Interviewer: How does the starting nanobody sit on its target, an SDR family oxidoreductase?

The target sequence is: MKKTVLITGTSSGFGRETAKLFQQNGWNVIASMRSPEKEQELRNLDNVLVTQLDVQDSQSIEDSIKAGVDKFGTIDVLVNNAGYGLMGVFESATREQIQKQFDVNVFGMMEVTQAVLPYLRKNGKGSIINISSFGGMIGFPFTSLYASSKFAVEGFSEALSHELVKLNIAVKIIEPGGVHTNFRNGLDLIKNEIPEYNPIMGSFFSRYATPTEHLAKATPEDVALTIYKAAIDESTQLRYVVGEDAQLYIDTKWKNSEEKFIQSVRDFFLN

The starting binder is: DVQLQASGGGSVQAGGSLRLSCVASQNIRNFYEVGWYRQVPGSQRERVALILFTLPDYAGSVEGRFTISRDNAKNSIYLQMNNLKPEDSAVYYCRAARRGSYWGQGTQVTVSS

Predicted structure:
């Protein structure tokens, strides 16, 4: 009997490649996205159901899950991939920007998870795969809202993993580094009109957004492969890092005192 | 693109020292990682030492014997190699990385018994 995966955020990037990889490996795929009317490639694949799902819309979550279960019988794996980034001066963020970062990356993910869990529990086996970031382990300048949302994913996932282990449901976290994707095209920016931040931003942008780099270290296909491996991995591994850059950042934070690591980030980006 | 020119390799008796240098064609201040890797024929390149941001990290086989440094004013990366062993013989490559990698062409280190 074919297993079924529900994947959020499948219109591009990691989600799209993940949907294709699961389908290629014989799975039924509920490929969900905000605007499914534009999708053509995934619709043409056998055993793929393209559905409308906006993680901020409870009705769309319910409807997408029902449609997928009606077609495929159940859900065996959930991949929480939908998300976006917000960058800029925190003091200048609007209440709406703050709320949306958490509504999408945290509360939406939690709501989809809550809606899928009854099926995993009834099946007596399942996996929940949450897409985080190396930024869910490390706070960089001008990423306070994005990083905090991914830190919340990390904490939620780890705690939930303990709670679900006796139900034979695994929770796994994918932590990508720098990957060549359209994710940066969806990056929201906080407009800053507070002049005291301008020189600080200048230093940061000269190190973060330098245009001389032409190649990402990992591809969306590398991330998709890690997601698939995590979904079928029967070990107790919680975190799956993707990219040598991400692995290096995380290892370096772990190997050093907090004081040394914090100072190194400040020295590199701000001095 | 950045070009990296590695130098300072050579032959040395076990227990000796060498200092490798790598000069970049442009400013590398903004590279998250700079470092040294090595390769023997038939094997993959392995990390020797690197600096992430300002923090050095070393492979266990060289810790305590090698010291990495960078000089941003000279666009240069250095590896001081002390108490060399025959198993340190390899081609040494410098690397500077941001969202992708730039590699030097390599410099041979040969340590005789």
């Amino acid at each position: 009997m074919k297993k079924t995966v529900l994947i959020t955020g499948t219109s591009s990037g990691f989600g799209r490649e993940t949907a294709k990889l699961f389908q290629q490996n014989g799975w039924n795929v509920i490929a969900s996205m905000r605007s499914p009317e534009k999708e053509q490639e995934l619709r043409n694949l056998d055993n793929v159901l393209v559905t409308q799902l906006d993680v901020q819309d409870s009705q769309s979550i319910e409807d997408s899950i029902k449609a997928g279960v009606d077609k495929f019988g159940t859900i065996d794996v959930l991949v929480n991939n939908a998300g976006y980034g917000l960058m800029g001066v925190f003091e200048s963020a609007t209440r709406e920007q703050i709320q949306k970062q958490f509504d999408v990356n945290v509360f939406g993910m939690m709501e989809v998870t809550q809606a899928v869990l009854p099926y995993l529990r009834k099946n007596g086996k399942g996996s929940i795969i949450n897409i985080s970031s190396f930024g869910g382990m490390i706070g960089f300048p001008f990423t306070s809202l994005y990083a905090s949302s991914k830190f919340a994913v990390e904490g939620f996932s780890e705690a939930l993993s303990h709670e679900l282990v006796k139900l034979n449901i695994a929770v796994k976290i994918i932590e990508p580094g720098g990957v060549h994707t359209n994710f940066r095209n969806g990056l929201d920016l906080i407009k800053n009109e507070i002049p005291e931040y301008n020189p600080i931003m200048g230093s940061f942008f000269s190190r973060y957004a330098t245009p001389t780099e032409h190649l990402a270290k990992a591809t969306p296909e590398d991330v998709a492969l890690t997601i698939y491996k995590a979904a079928i991995d029967e070990s107790t591994q919680l975190r799956y890092v993707v990219g040598e850059d991400a692995q290096l950042y995380i290892d370096t934070k772990w190997k050093n005192s907090e004081e040394k690591f914090i100072q190194s980030v400040r020295d590199f980006f701000l001095n | 693109d950045v070009q990296l020119q590695a130098s300072g390799g050579g032959s040395v008796q076990a227990g000796g020292s060498l200092r490798l240098s790598c000069v970049a064609s442009q400013n590398i201040r903004n590279f998250y990682e700079v470092g040294w890797y090595r390769q023997v024929p038939g094997s993959q390149r392995e990390r020797v030492a690197l600096i992430l941001f300002t923090l050095p990290d070393y492979a266990g086989s060289v810790e305590g014997r090698f010291t990495i440094s960078r000089d941003n004013a000279k666009n240069s990366i250095y590896l001081q190699m002390n108490n060399l062993k025959p198993e340190d013989s390899a081609v040494y490559y410098c690397r500077a990385a941001r969202r992708g990698s730039y590699w030097g062409q390599g410099t041979q280190v040969t340590v005789s018994s």

Designer: All structures and outcomes here are computed predictions, plausible but unverified by measurement. Numbering is sequential along each chain, with no antibody scheme.

The binder's CDR2 lays Leu50, Leu52, Phe53 and Leu55 against a largely helical target surface running from Leu248 to Phe269. CDR1 meets the target's Arg207 and Phe268. Binder Asp57 and Arg95 form salt bridges with target Lys255 and Glu244, respectively.

Interviewer: The first round changes the binder's Leu55 to Glu, Arg95 to Gln and Tyr102 to Leu. By your best estimate, does that strengthen, weaken or preserve binding?

Designer: It weakens it greatly, by this estimate, and the binder cannot be placed reliably. Leu55 loses its defined seat near target Thr252 and Phe261, and Gln cannot reproduce Arg95's salt bridge. Tyr102, in CDR3, has no consistent contact to lose. Charge at a greasy contact may be costly, but the mutations cannot be judged separately.

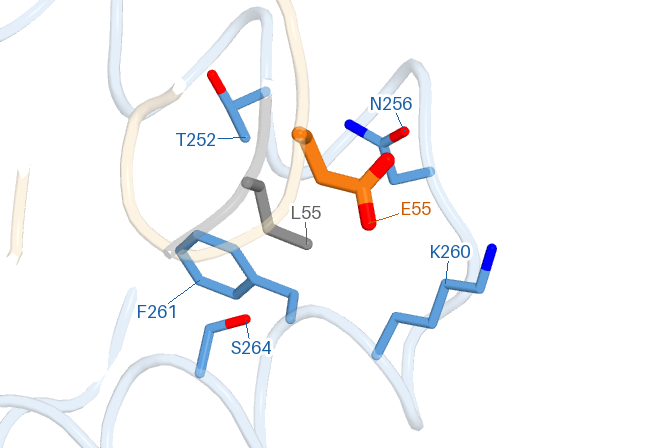
Leu55 to Glu, with the old side chain gray, the new one orange, and target residues including Thr252 and Phe261 blue. In every panel, a dashed line is a polar contact in that particular model; the discussion ignores those that don't recur across predictions.

Interviewer: How does Phe53 to Leu, made on the starting binder, change affinity?

Designer: It probably raises it, making this the best design so far. Leu keeps the target's Tyr249, Ser264, Val265, Phe268 and Phe269 while giving up Phe140 and Phe261. A smaller hydrophobic side chain may settle more easily here. Elsewhere, binder Arg99 gains a salt bridge to target Glu213, and binder Tyr32 leaves Tyr249.

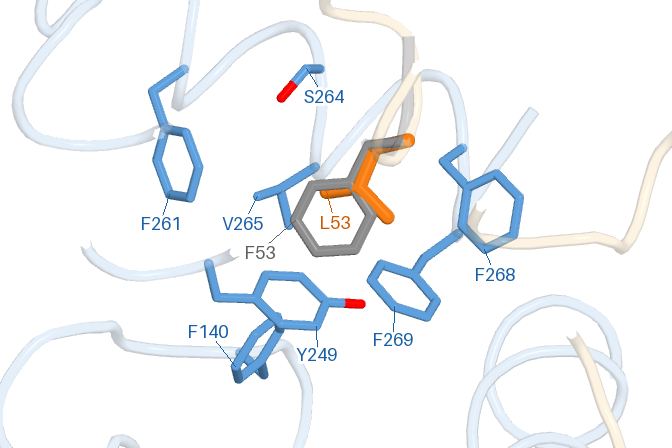
Phe53 to Leu among the target's Tyr249, Val265, Phe268 and Phe269.

Interviewer: With Leu53 kept, do Tyr32 to Pro, Leu55 to Ile and Arg99 to Gly hurt binding?

Designer: No, they are predicted to help, and all three carry forward. Pro32 keeps target Phe268 but drops Tyr32's contact with Leu215, and Ile55 has the same partners as Leu. Gly99, in CDR3, gives up the Glu213 bridge and only grazes the target, while binder Arg98 comes to rest on target Ala209. This round alone cannot assign the credit.

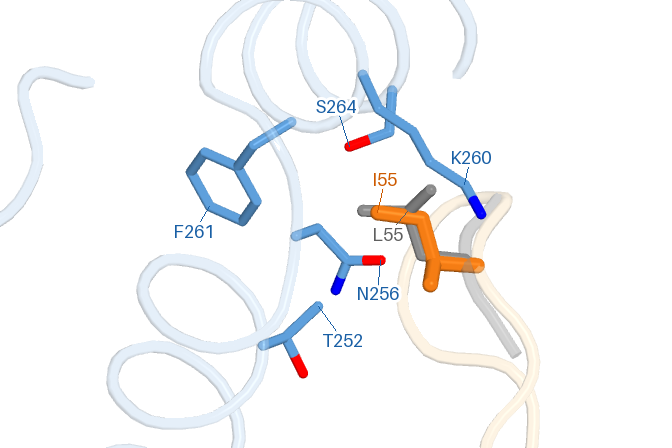
Leu55 to Ile beside the target's Thr252, Asn256, Lys260, Phe261 and Ser264.

Interviewer: Would Thr54 to Pro strengthen this new design's grip?

Designer: No, the modelled grip is far weaker, with no dependable pose. Thr54 only brushes the target's Ser264 and Asp267, so I suspect the backbone: proline may distort CDR2 between two residues that make extensive contact.

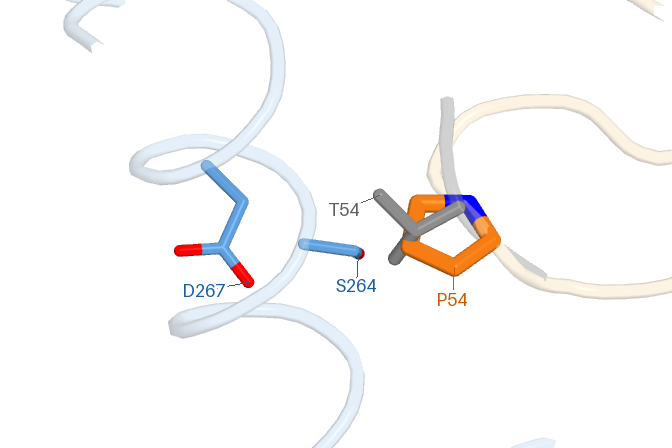
Thr54 to Pro near the target's Ser264 and Asp267.

Interviewer: What would you expect from changing the binder's Leu53 back to Phe?

Designer: Probably little change in binding, so Leu stays. Phe regains the target's Phe140 and Phe261 without evident benefit. Leucine's earlier advantage seems to depend on the surrounding sequence.

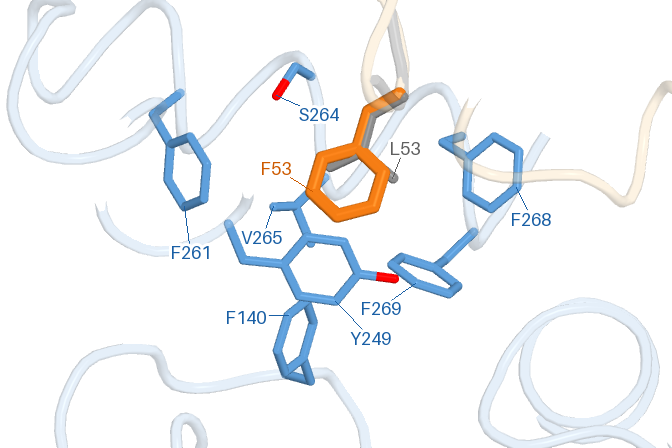
Leu53 to Phe with the target's Phe140, Tyr249, Phe261 and Phe268.

Interviewer: What is your estimate for the binder's Glu33 to Tyr, Leu50 to Trp and Ile55 to Tyr together?

Designer: Much weaker predicted binding than the best design so far. Positions 33 and 50 still lean on target Leu248. Tyr55 hydrogen-bonds to the backbone of target Lys260 but loses Phe261. Binder Arg47 and Arg95 even gain salt bridges to Glu244. Three bulky rings may spoil the fit, though none can be singled out.

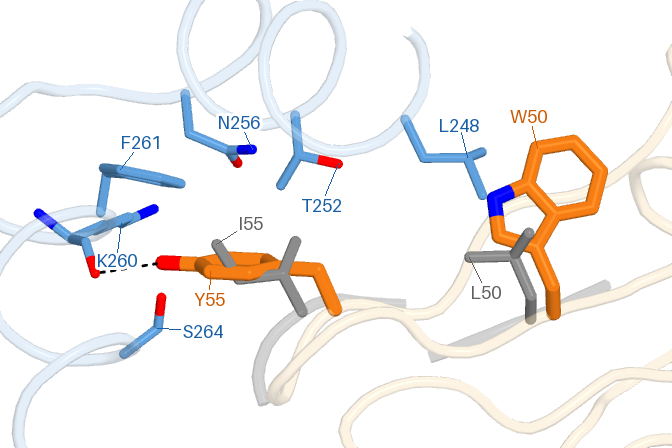
Ile55 to Tyr and Leu50 to Trp against the target's Leu248, Thr252, Lys260 and Phe261.

Interviewer: How does Arg95 to His, in CDR3, change affinity?

Designer: It probably leaves it unchanged, and Arg stays. In the best design so far, Arg95 lies near another positive charge, the target's Lys217. His has no consistent target partner, and binder Glu33 pairs with Lys217. That looks favorable, so the contacts don't explain the flat result.

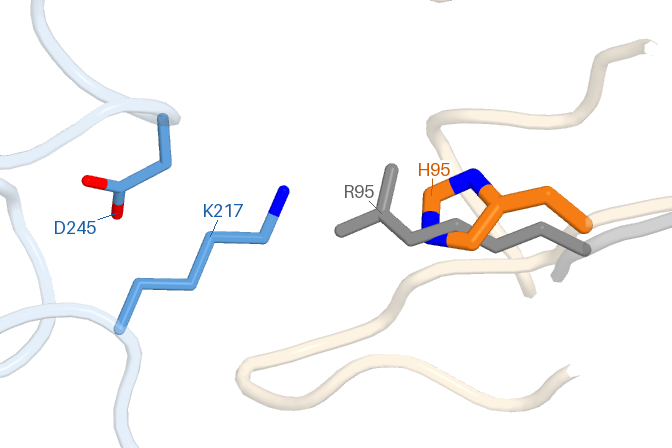
Arg95 to His near the target's Lys217 and Asp245.

Interviewer: Do Leu50 to Thr, Leu52 to Glu and Ile55 to Asp, all in CDR2, hurt binding?

Designer: Yes, predicted binding suffers badly, and no trustworthy pose emerges. The original side chains cover the target's Leu248, Tyr249, Thr252 and Phe261. Polar and charged replacements are costly to pull out of water, which may explain their combined effect.

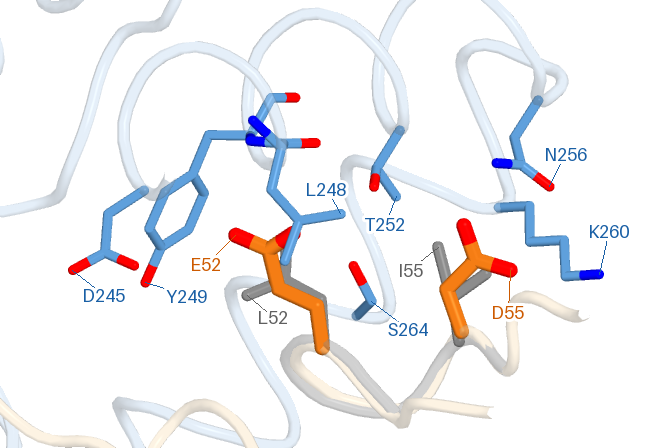
Ile55 to Asp and Leu52 to Glu, overlaid on the earlier design's pose, with the target's Leu248, Tyr249 and Thr252.

Interviewer: Would Leu50 to Tyr alone strengthen the binder's grip?

Designer: No, computed binding stays roughly where it is, and Leu remains. Both side chains rest against target Leu248, suggesting that this position has room for a ring but gains nothing from it.

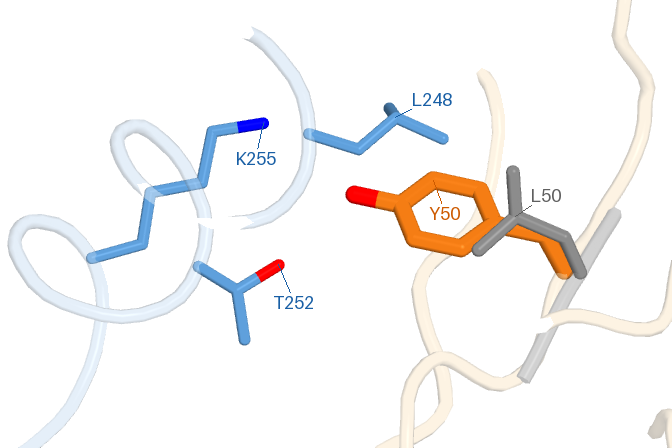
Leu50 to Tyr beside the target's Leu248, Thr252 and Lys255.

Interviewer: What would you expect from the binder's Arg29 to Phe, Leu50 to Val and Gly99 to Asn?

Designer: Probably weaker binding. Arg29, in CDR1, lies against target Arg207 and Phe268 and hydrogen-bonds to the backbone of Asp267, Phe268 and Asn271. Phe cannot supply those bonds and only skims Phe268. Val50 keeps Leu248, and Asn99 makes glancing contacts. Binder Asn30 and Arg98 also lose packing, while Arg47 and Asp57 gain it. The lost hydrogen bonds are a plausible cause, but are not isolated.

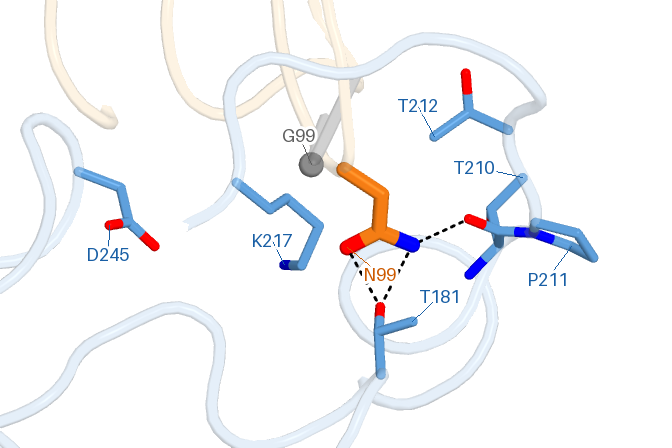
Gly99 to Asn near the target's Thr210, Pro211, Thr212 and Lys217.

Interviewer: Does changing only the binder's Gly99 to Arg strengthen, weaken or preserve binding?

Designer: Weakens it, by this estimate, so Gly stays. Arg merely grazes the target's Ala209, Thr210 and Leu215 without recovering its Glu213 bridge, and binder Arg98 loses its packing against Ala209. Glycine may let CDR3 bend so that its neighbor can settle.

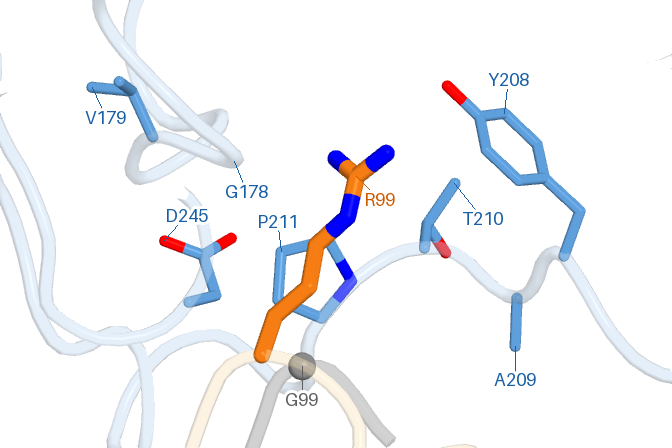
Gly99 to Arg near the target's Ala209, Thr210 and Pro211.

Interviewer: How does the binder's Ile55 to Trp change affinity?

Designer: It probably lowers it sharply. Trp retains the target's Thr252, Asn256 and Lys260 but loses Phe261 and Ser264. The indole seems too large to sit where Ile does, despite being hydrophobic.

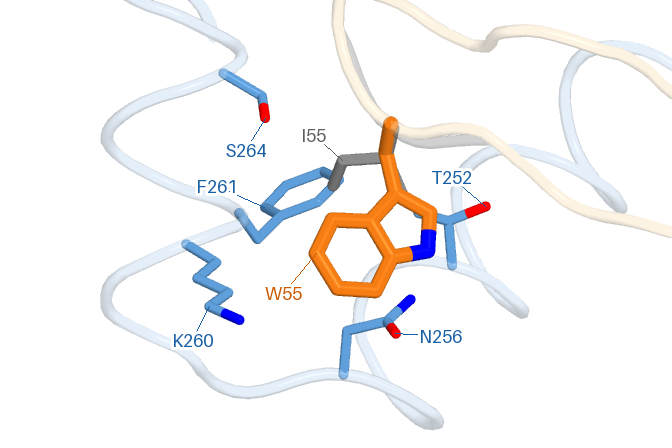
Ile55 to Trp with the target's Thr252, Asn256, Lys260, Phe261 and Ser264.

Interviewer: Does Phe31 to Met, in CDR1, hurt binding?

Designer: No, predicted binding is essentially unchanged, and Phe stays. Either side chain just reaches target Phe268, so little appears to depend on it.

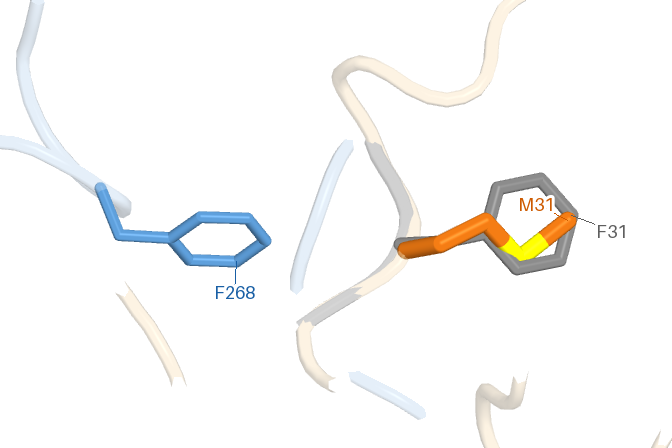
Phe31 to Met beside the target's Phe268.

Interviewer: Would Ile55 to Asn strengthen the binder's grip?

Designer: No, it is expected to weaken it. Asn keeps target Thr252 and hydrogen-bonds to Ser264, but no longer lies against Asn256, Lys260 or Phe261. Binder Arg95 also moves clear of Lys217. Neither apparent gain seems to repay the lost nonpolar packing.

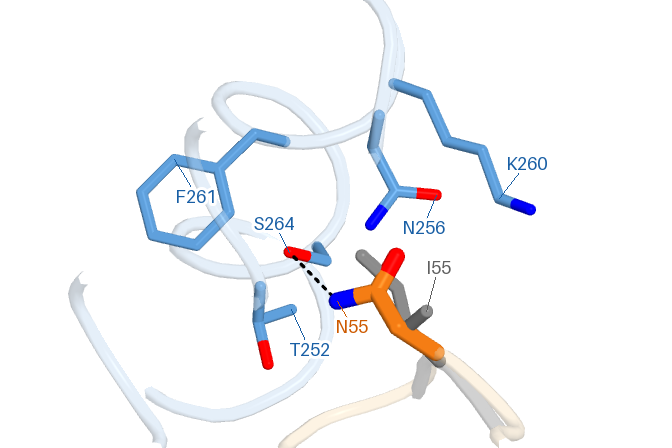
Ile55 to Asn with the target's Thr252, Phe261 and Ser264.

Interviewer: What would you expect the binder's Leu53 to Pro to do to binding, if anything?

Designer: Probably weaken it severely, leaving the binder without a reliable position. Proline likely cannot reach into the patch that Leu fills around target Tyr249, Val265, Phe268 and Phe269, and it may also distort the loop.

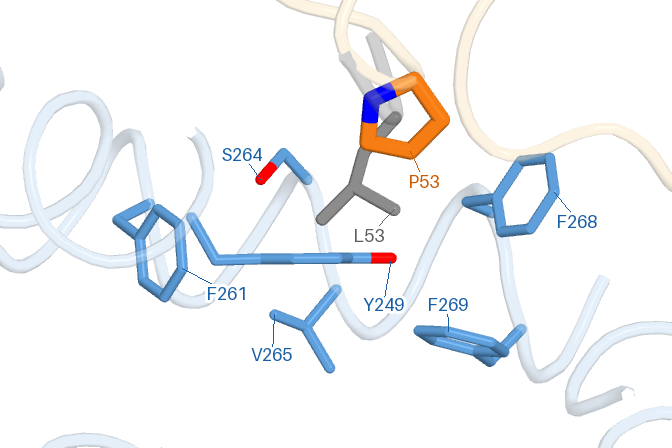
Leu53 to Pro, overlaid on the earlier design's pose, with the target's Tyr249, Val265, Phe268 and Phe269.

Interviewer: Which design comes out best overall?

Designer: The one from the third round, carrying Tyr32 to Pro, Phe53 to Leu, Leu55 to Ile and Arg99 to Gly. It is predicted to bind far better than the start, with a confidently modelled interface.

Its sequence is: DVQLQASGGGSVQAGGSLRLSCVASQNIRNFPEVGWYRQVPGSQRERVALILLTIPDYAGSVEGRFTISRDNAKNSIYLQMNNLKPEDSAVYYCRAARGGSYWGQGTQVTVSS

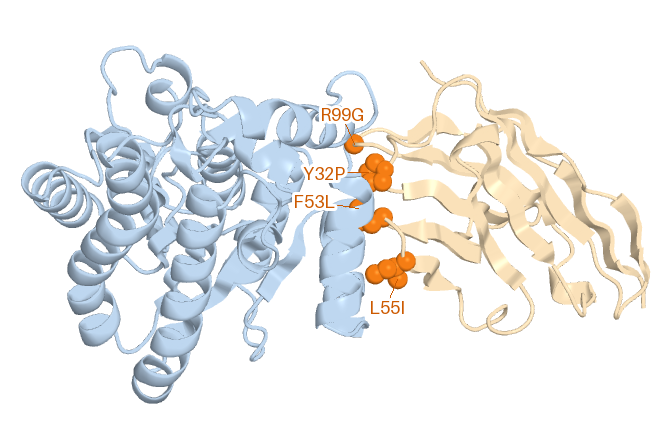
The whole final complex, with the target pale blue, the binder pale orange, and side chains that differ from the start as orange spheres.

Interviewer: So what does this target want from a binder?

Designer: The predictions favor a hydrophobic CDR2 against the target's helices. That means Leu52 over target Leu248 and Tyr249, Leu53 in the aromatic patch, where Phe can also serve, and a medium-sized aliphatic side chain such as Ile at 55. Binder position 50 accepts Leu or Tyr, and 31 accepts Phe or Met.

Around that core, the favored design keeps Arg29 bonded to the target's backbone and Asp57 paired with target Lys255, though neither is tested alone. In CDR3, Gly is preferred to Arg at 99.

The predictions argue against proline at 53 or 54, bulky or polar residues at 55 and, on the evidence of combined mutations only, acidic residues at 52 or 55. An added salt bridge or hydrogen bond does not appear to make up for a poorer hydrophobic fit.